The target was the nucleotide exchange factor GrpE from Bacteroidota.

Target sequence: MIAIINQVFEIQQKLQQRGDTIADRNFKRIYHEFETLGYNVIDPAGRDYKETDTDIEATLSGGLSTGMKITRVLKPIIYQADSGLQPLLVQKGIVIAEGEQK

Starting nanobody, numbered sequentially along the chain: ELQLVESGGGLVQAGGSLTVSCAASGFTRKYIFQGWSRQAPGKERELVAGIAASGKTNYADTVKGRFTISRDNAKNTLYLQMNSLKPEDTAMYYCARWFFDSALGRFPDYWGQGTQVTVSG

The two are predicted to dock like this:
């Protein structure tokens, strides 16, 4: 399941990079179906980066600075919400964080 | 403001039954999971039962077959039906929900203040 989710996410990213919105509704439906199967997929792009975050693994482009934000997401955050007594983080997001200062 | 309020606790004899409930109020947010935990005196808090947004339920081995988690989405209320109660089930019972928190960009858990269940015998 995780590998399938990652491929869907990658395809969506490739279309978005081209400005192609032809399949946006299909992706919304696919992510809904993942949710009904017990998987929640989160794109952390644009989120403030904090060193204390436990749901991502970040590469810091240009080193640590103030105002760091997640600017690129290589893999999404994935929770499996229906396999146990609490939600399980089954994939940390793999991200690039960058400072906003010049 | 989100509030989780547990109720329905009390004193019950061993072998008896009790239902505890958890009412949620405040701004409705998307959630992925709801559950019950308990903490007995001198012990760490332990997870007891969970229900996912999909409706799938899971139970700790210590309560499986005796406890039933359920929900009423119209009343925004979570329930735990406890049957065949034992003295070792004595604990403070807490409900929790995992809501999407846009400030954190993730699903942290939120806990209520708890309701006491005491099993004598």
């Amino acid at each position: 399941m995780i590998a399938i989710i990652n491929q869907v996410f990658e395809i969506q990213q490739k279309l978005q990079q081209r400005g192609d919105t032809i399949a946006d509704r299909n992706f919304k439906r696919i992510y809904h179906e993942f949710e009904t199967l017990g998987y929640n997929v989160i794109d952390p792009a644009g989120r403030d980066y904090k060193e204390t975050d436990t749901d991502i693994e970040a590469t810091l482009s240009g080193g640590l600075s103030t105002g760091m934000k997640i600017t690129r997401v290589l893999k999404p955050i994935i929770y499996q919400a229906d396999s146990g007594l609490q939600p399980l983080l089954v994939q940390k997001g793999i991200v690039i964080a960058e400072g906003e200062q010049k | 403001e989100l509030q989780l309020v547990e109720s329905g606790g009390g004193l019950v004899q061993a072998g008896g039954s009790l239902t505890v409930s958890c009412a949620a109020s405040g701004f409705t947010r998307k959630y992925i999971f709801q559950g019950w935990s308990r903490q007995a005196p001198g012990k760490e808090r332990e997870l007891v039962a969970g229900i996912a947004a999909s409706g799938k339920t899971n139970y700790a081995d210590t309560v499986k077959g005796r406890f039933t988690i359920s929900r009423d989405n119209a009343k925004n209320t979570l329930y735990l039906q406890m049957n065949s109660l034992k003295p070792e089930d004595t604990a403070m019972y807490y409900c929790a929900r995992w809501f999407f928190d846009s400030a954190l960009g993730r699903f942290p858990d939120y806990w209520g203040q708890g309701t006491q269940v005491t099993v004598s015998g």

All structures and binding effects were predicted computationally rather than measured.

## Trial 1: F107L

Phe107, in the binder's CDR3, lay against target Ile42 and Tyr79. Replacing it with leucine was predicted to improve binding, and the variant became the parent sequence. Leu107 kept Tyr79 and exchanged Ile42 for target Pro87, while binder Ile32 lost contact with Tyr79. The smaller hydrophobic side chain may have fitted better beside the tyrosine and proline rings.

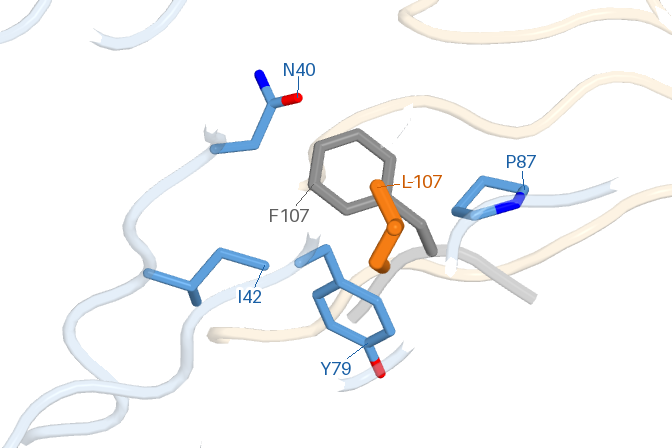
F107L, with the old side chain gray, the new one orange, and target Asn40, Ile42, Tyr79 and Pro87 blue. Here and below, any dashes link polar atoms that lie close in one sampled model; some don't hold up in repeat predictions, and the text doesn't count them.

## Trial 2: F33M, W98Y, F100T

Three binder aromatics were replaced: Phe33, which covered target Ala81, Leu85, Gln86 and Pro87; Trp98, which shared the last two; and Phe100, which met target Ile42. The combination was expected to hurt and was dropped. Met33 lost Ala81, Tyr98 kept both partners, and Thr100 only grazed target Asn40 and Ile42. Among other shifts, binder Arg106 left target Arg47. Reduced hydrophobic packing was a plausible cause, though no single substitution could be blamed.

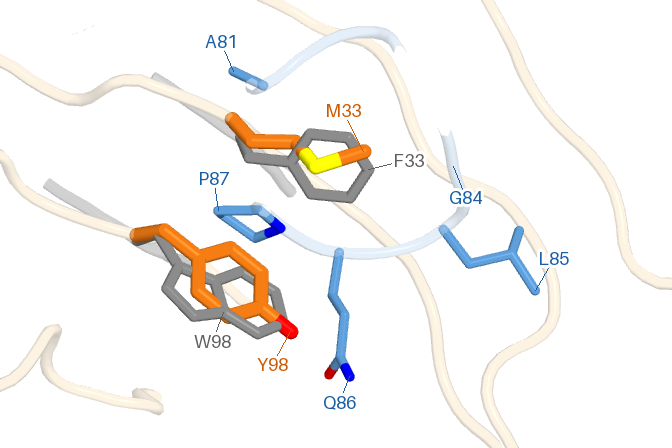
F33M and W98Y beside target Ala81, Leu85, Gln86 and Pro87.

## Trial 3: N58M, Y59P, L107V

Binder Asn58 hydrogen-bonded to the target backbone at Asp82 and Gly84, Tyr59 brushed target Leu85, and Leu107 rested on target Tyr79 and Pro87. Changing all three gave a large predicted loss, so the parent sequence stood. The complex could not be modelled reliably. Methionine lacks asparagine's hydrogen-bonding amide, proline may have distorted CDR2, and valine may have been too short.

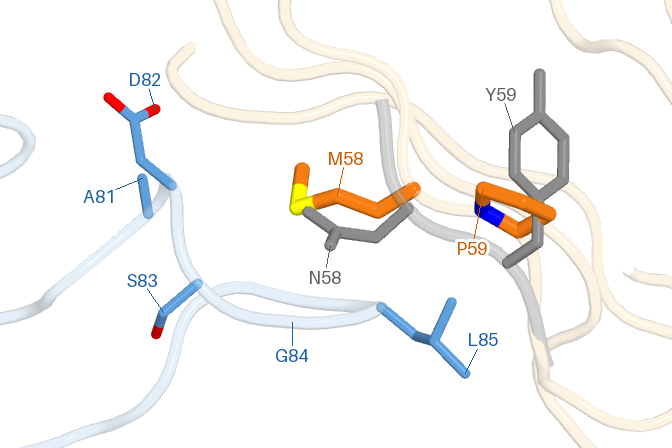
N58M and Y59P laid onto the parent's pose, near target Asp82, Gly84 and Leu85.

## Trial 4: F100I

In CDR3, Phe100 contacted target Ile42. The isoleucine variant was expected to be a stronger binder and was carried forward. Ile100 retained Ile42 and added target Asn40, suggesting that a compact, branched, nonpolar side chain suited this target strand.

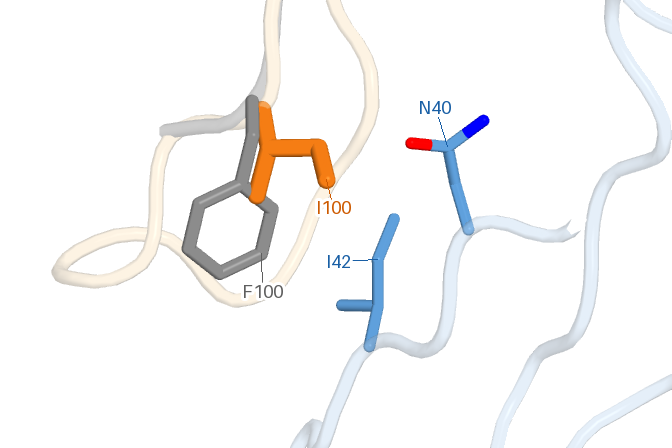
F100I against target Asn40 and Ile42.

## Trial 5: I32L

Ile32 of CDR1, which touched target Asn40 and Pro87, was exchanged for its isomer. The variant was far inferior by the score and was discarded. Leu32 kept both partners and added target Tyr79 and Ala81, while binder Ile100 lost Asn40. These contacts did not explain so large an effect; isoleucine's branching near the backbone may have helped shape the loop.

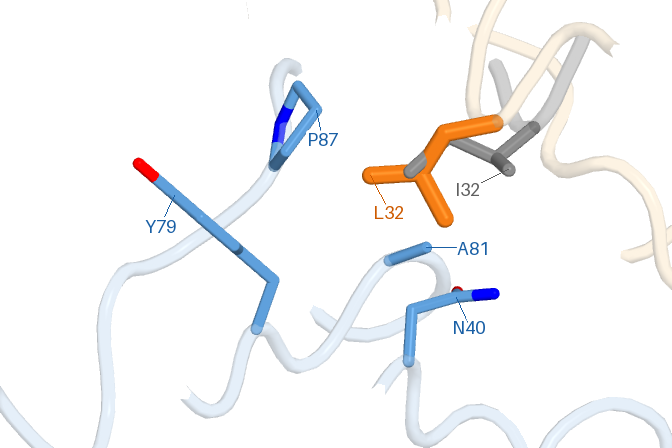
I32L among target Asn40, Tyr79, Ala81 and Pro87.

## Trial 6: G105F

The backbone of Gly105, in CDR3, formed a hydrogen bond with target Arg47. Phenylalanine here was predicted to impair binding and was not kept. Phe105 preserved the bond and even packed against target Pro44, Gly46 and Arg47. The cost may therefore have arisen within the loop, since glycine permits backbone angles that strain other residues.

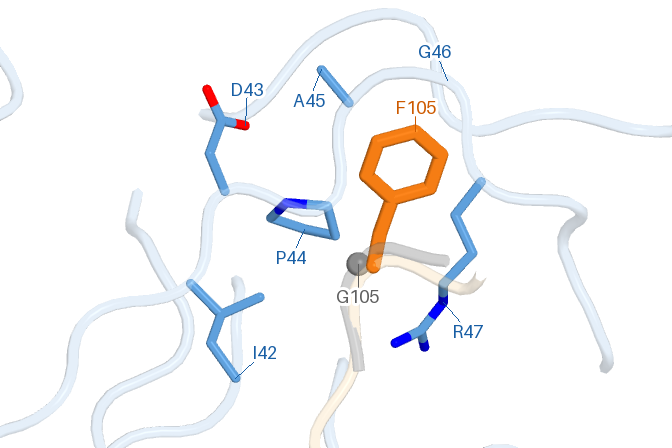
G105F beside target Pro44, Gly46 and Arg47.

## Trial 7: G105L

The same binder glycine, bonded to target Arg47, was next changed to leucine. This was expected to hurt greatly, and Gly105 stayed. No dependable binding geometry emerged. Since both an aromatic and an aliphatic replacement fared poorly, the loop probably relied on glycine's conformational freedom.

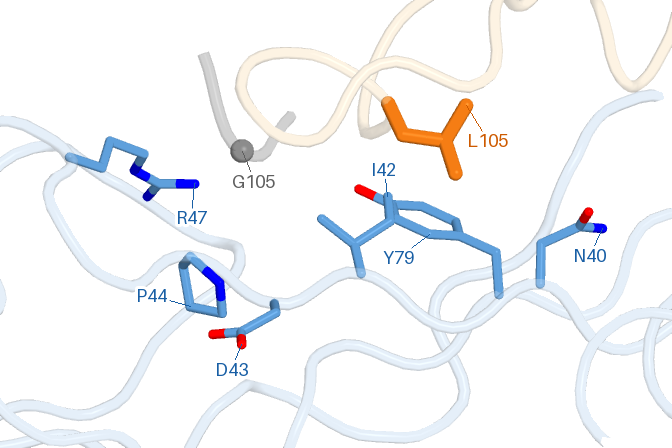
G105L superimposed on the parent's pose, near target Ile42, Pro44 and Arg47.

## Trial 8: A52D, N58L, I100L

Binder Ala52 sat against target Asp82, Asn58 bonded to the backbone of that target loop, and Ile100 touched target Asn40 and Ile42. The triple variant was expected to be a much weaker binder and was set aside. Its placement on the target was uncertain. Repulsion between Asp52 and Asp82, loss of the Asn58 amide, or altered branching at position 100 could each have contributed.

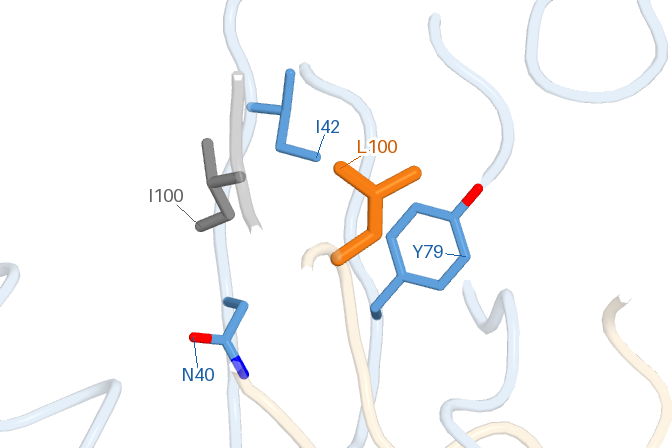
I100L laid onto the parent's pose, with target Asn40, Ile42 and Tyr79.

## Trial 9: F33M

Phe33 of CDR1, spanning target Ala81, Leu85, Gln86 and Pro87, was now replaced on its own. A predicted loss followed, leaving the parent sequence unchanged. Met33 held every partner except Ala81. Its flexible, unbranched chain may have made a less well-defined surface for this target loop.

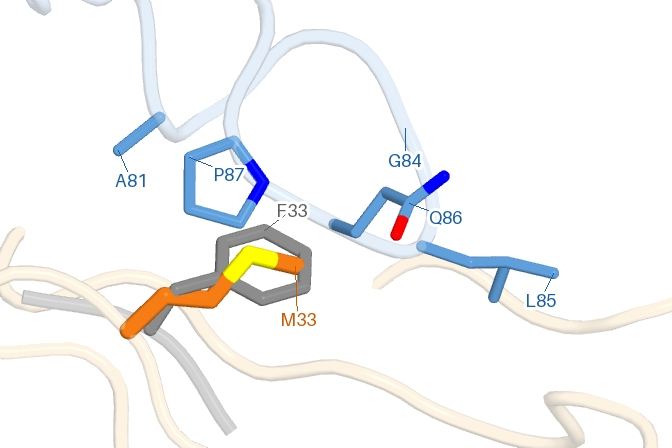
F33M facing target Ala81, Leu85, Gln86 and Pro87.

## Trial 10: Y59D

Tyr59 in CDR2 made only glancing contact with target Leu85. Aspartate was predicted to leave binding about the same and was not adopted. Asp59 remained just as peripheral, which probably explained the tolerance. Binder Lys56 lost its contacts with target Asp82, and Asn58 its bond to target Gly84, at no evident net cost.

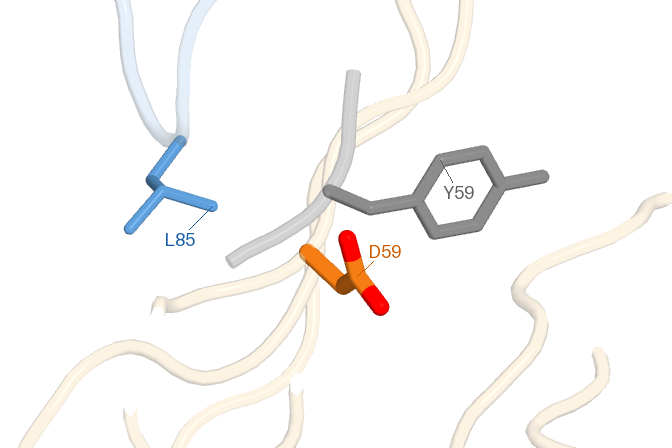
Y59D near target Leu85.

## Trial 11: A52T

Binder Ala52, in contact with target Asp82, was changed to threonine. The substitution was predicted to impair binding severely, so alanine was retained. There was no trustworthy model of the complex to inspect, but a branched side chain may have crowded the approach of CDR2 to Asp82.

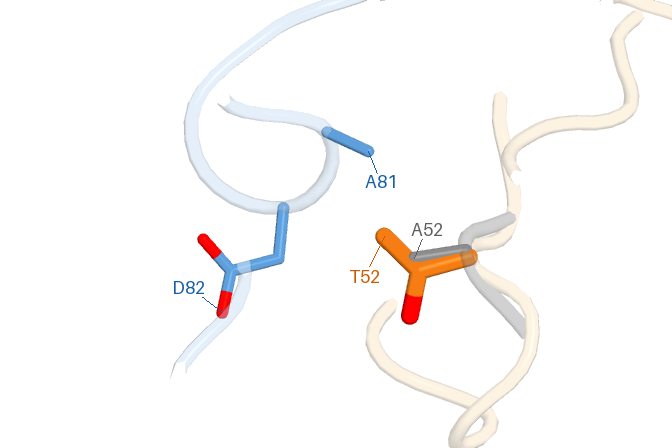
A52T superimposed on the parent's pose, beside target Ala81 and Asp82.

## Trial 12: Y31T, S54T

Binder Tyr31 had no consistent target partner, and Ser54 scarcely reached target Asp82. With threonine at both positions, the variant was superior by the score and became the parent sequence. Thr31 also lacked a partner, while Thr54 lightly touched target Glu35, Thr36 and Asp82. Its extra methyl group may have filled space near the target helix, but the two effects were not separated.

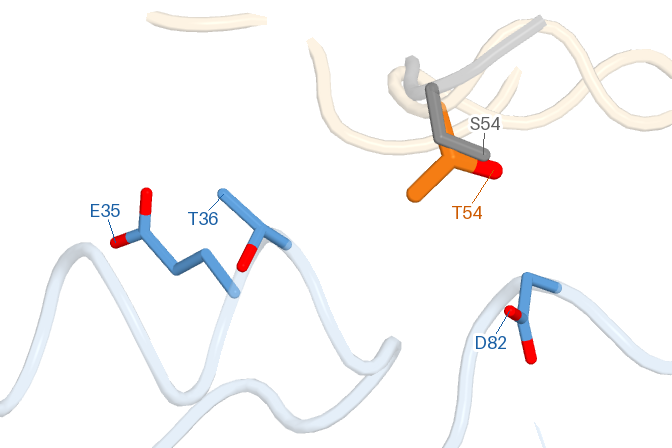
S54T with target Glu35, Thr36 and Asp82.

## Trial 13: F33I, T54G

Binder Phe33 still covered target Ala81 and Leu85 through Pro87, while Thr54 skimmed target Glu35, Thr36 and Asp82. Substituting both produced a large predicted loss, and neither change was kept. Ile33 lost Leu85, and Gly54 no longer reached Asp82. Branching close to the backbone at position 33, or a looser CDR2, might have been responsible.

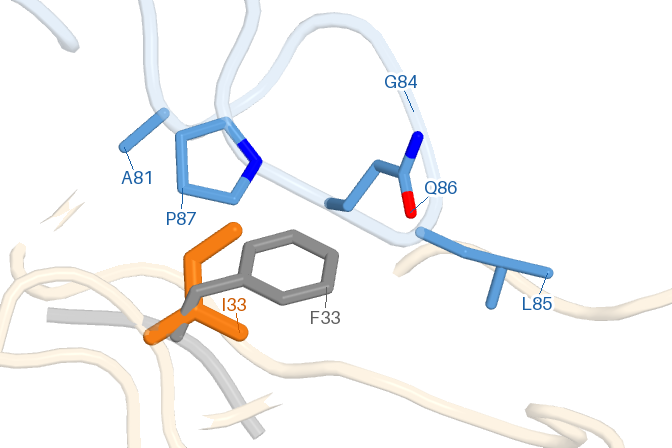
F33I beside target Ala81, Leu85, Gln86 and Pro87.

## Trial 14: F99V

Phe99 lay in CDR3 without lasting contact with the target. Valine was expected to help and joined the parent sequence. Val99 made no regular contact either, so the interface offered no explanation; an indirect effect on loop shape was possible.

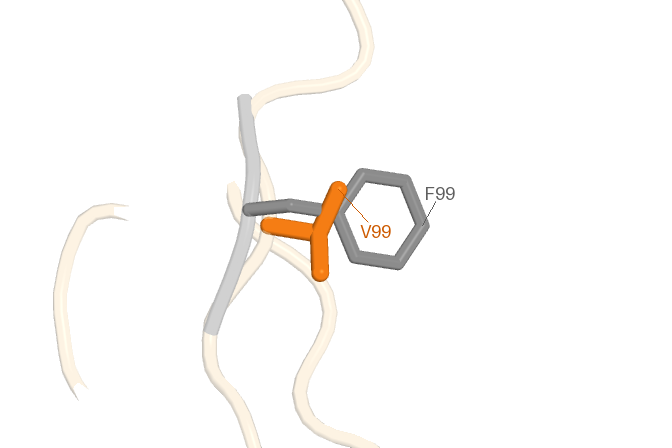
F99V, with no target residue close enough to be drawn.

## Trial 15: R29G, F33L, P108I

Binder Arg29 and Pro108 had no stable target partners, whereas Phe33 lay across target Ala81, Leu85, Gln86 and Pro87. The three substitutions together gave a predicted gain and were carried forward. Leu33 kept only Gln86 and Pro87, and Gly29 and Ile108 stayed out of steady contact. Binder Thr54 gained a hydrogen bond to target Asp82, while Ile100 lost target Asn40. The new bond may have contributed, but no one substitution could be credited.

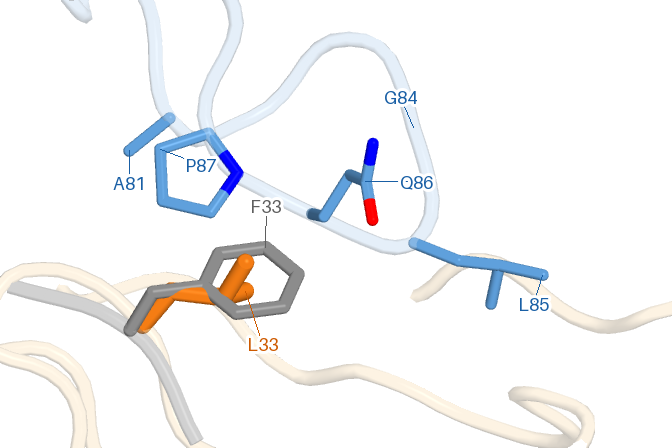
F33L near target Ala81, Leu85, Gln86 and Pro87.

## Trial 16: G50V, A52W

In CDR2, Gly50 just reached target Leu85, and Ala52 rested on target Asp82. Enlarging both was expected to hurt, and the parent sequence was retained. Val50 packed against Leu85, and Trp52 met target Ala81, Gln86 and Pro87 instead of Asp82. Binder Ile100 regained target Asn40, but Ile32 lost Ala81, and Thr54 lost target Thr36 and its bond to Asp82. The added bulk apparently displaced more useful interactions than it supplied.

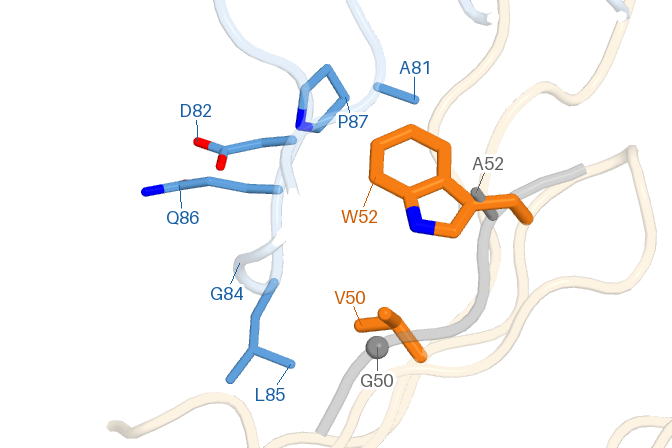
G50V and A52W beside target Ala81, Asp82, Leu85, Gln86 and Pro87.

## The resulting design

The best design was that of trial 15, which carried R29G, Y31T, F33L, S54T, F99V, F100I, F107L and P108I. It was expected to be a much stronger binder than the starting nanobody, and its interface was modelled with confidence.

Final sequence: ELQLVESGGGLVQAGGSLTVSCAASGFTGKTILQGWSRQAPGKERELVAGIAATGKTNYADTVKGRFTISRDNAKNTLYLQMNSLKPEDTAMYYCARWVIDSALGRLIDYWGQGTQVTVSG

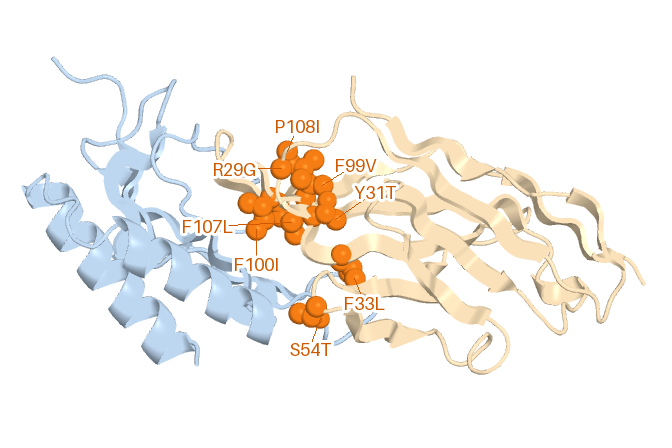
The final complex, with the target pale blue, the binder pale orange, and side chains that differ from the start as orange spheres.

The predictions favored a hydrophobic center of binder Ile32, Leu33, Trp98, Ile100 and Leu107 over target Asn40, Ile42, Tyr79, Ala81, Gln86 and Pro87, with framework Leu47 on target Leu85 and Gln86. Branched aliphatic side chains were preferred to phenylalanine at positions 100 and 107. Around this center, the favored design used small polar side chains, Thr54 and Asn58, to hydrogen-bond with the target's Asp82 loop. Binder Lys30 and Arg106 formed salt bridges with target Glu35 and Asp53, respectively, although neither was varied.

The predictions also favored keeping binder Ala52 small and Gly105 free of a side chain. They disfavored leucine at 32, methionine at 33 and, in combined substitutions only, hydrophobic replacements for Asn58. Extra contacts alone were a poor guide, since variants at positions 32, 52 and 105 touched more of the target yet were predicted to bind less well.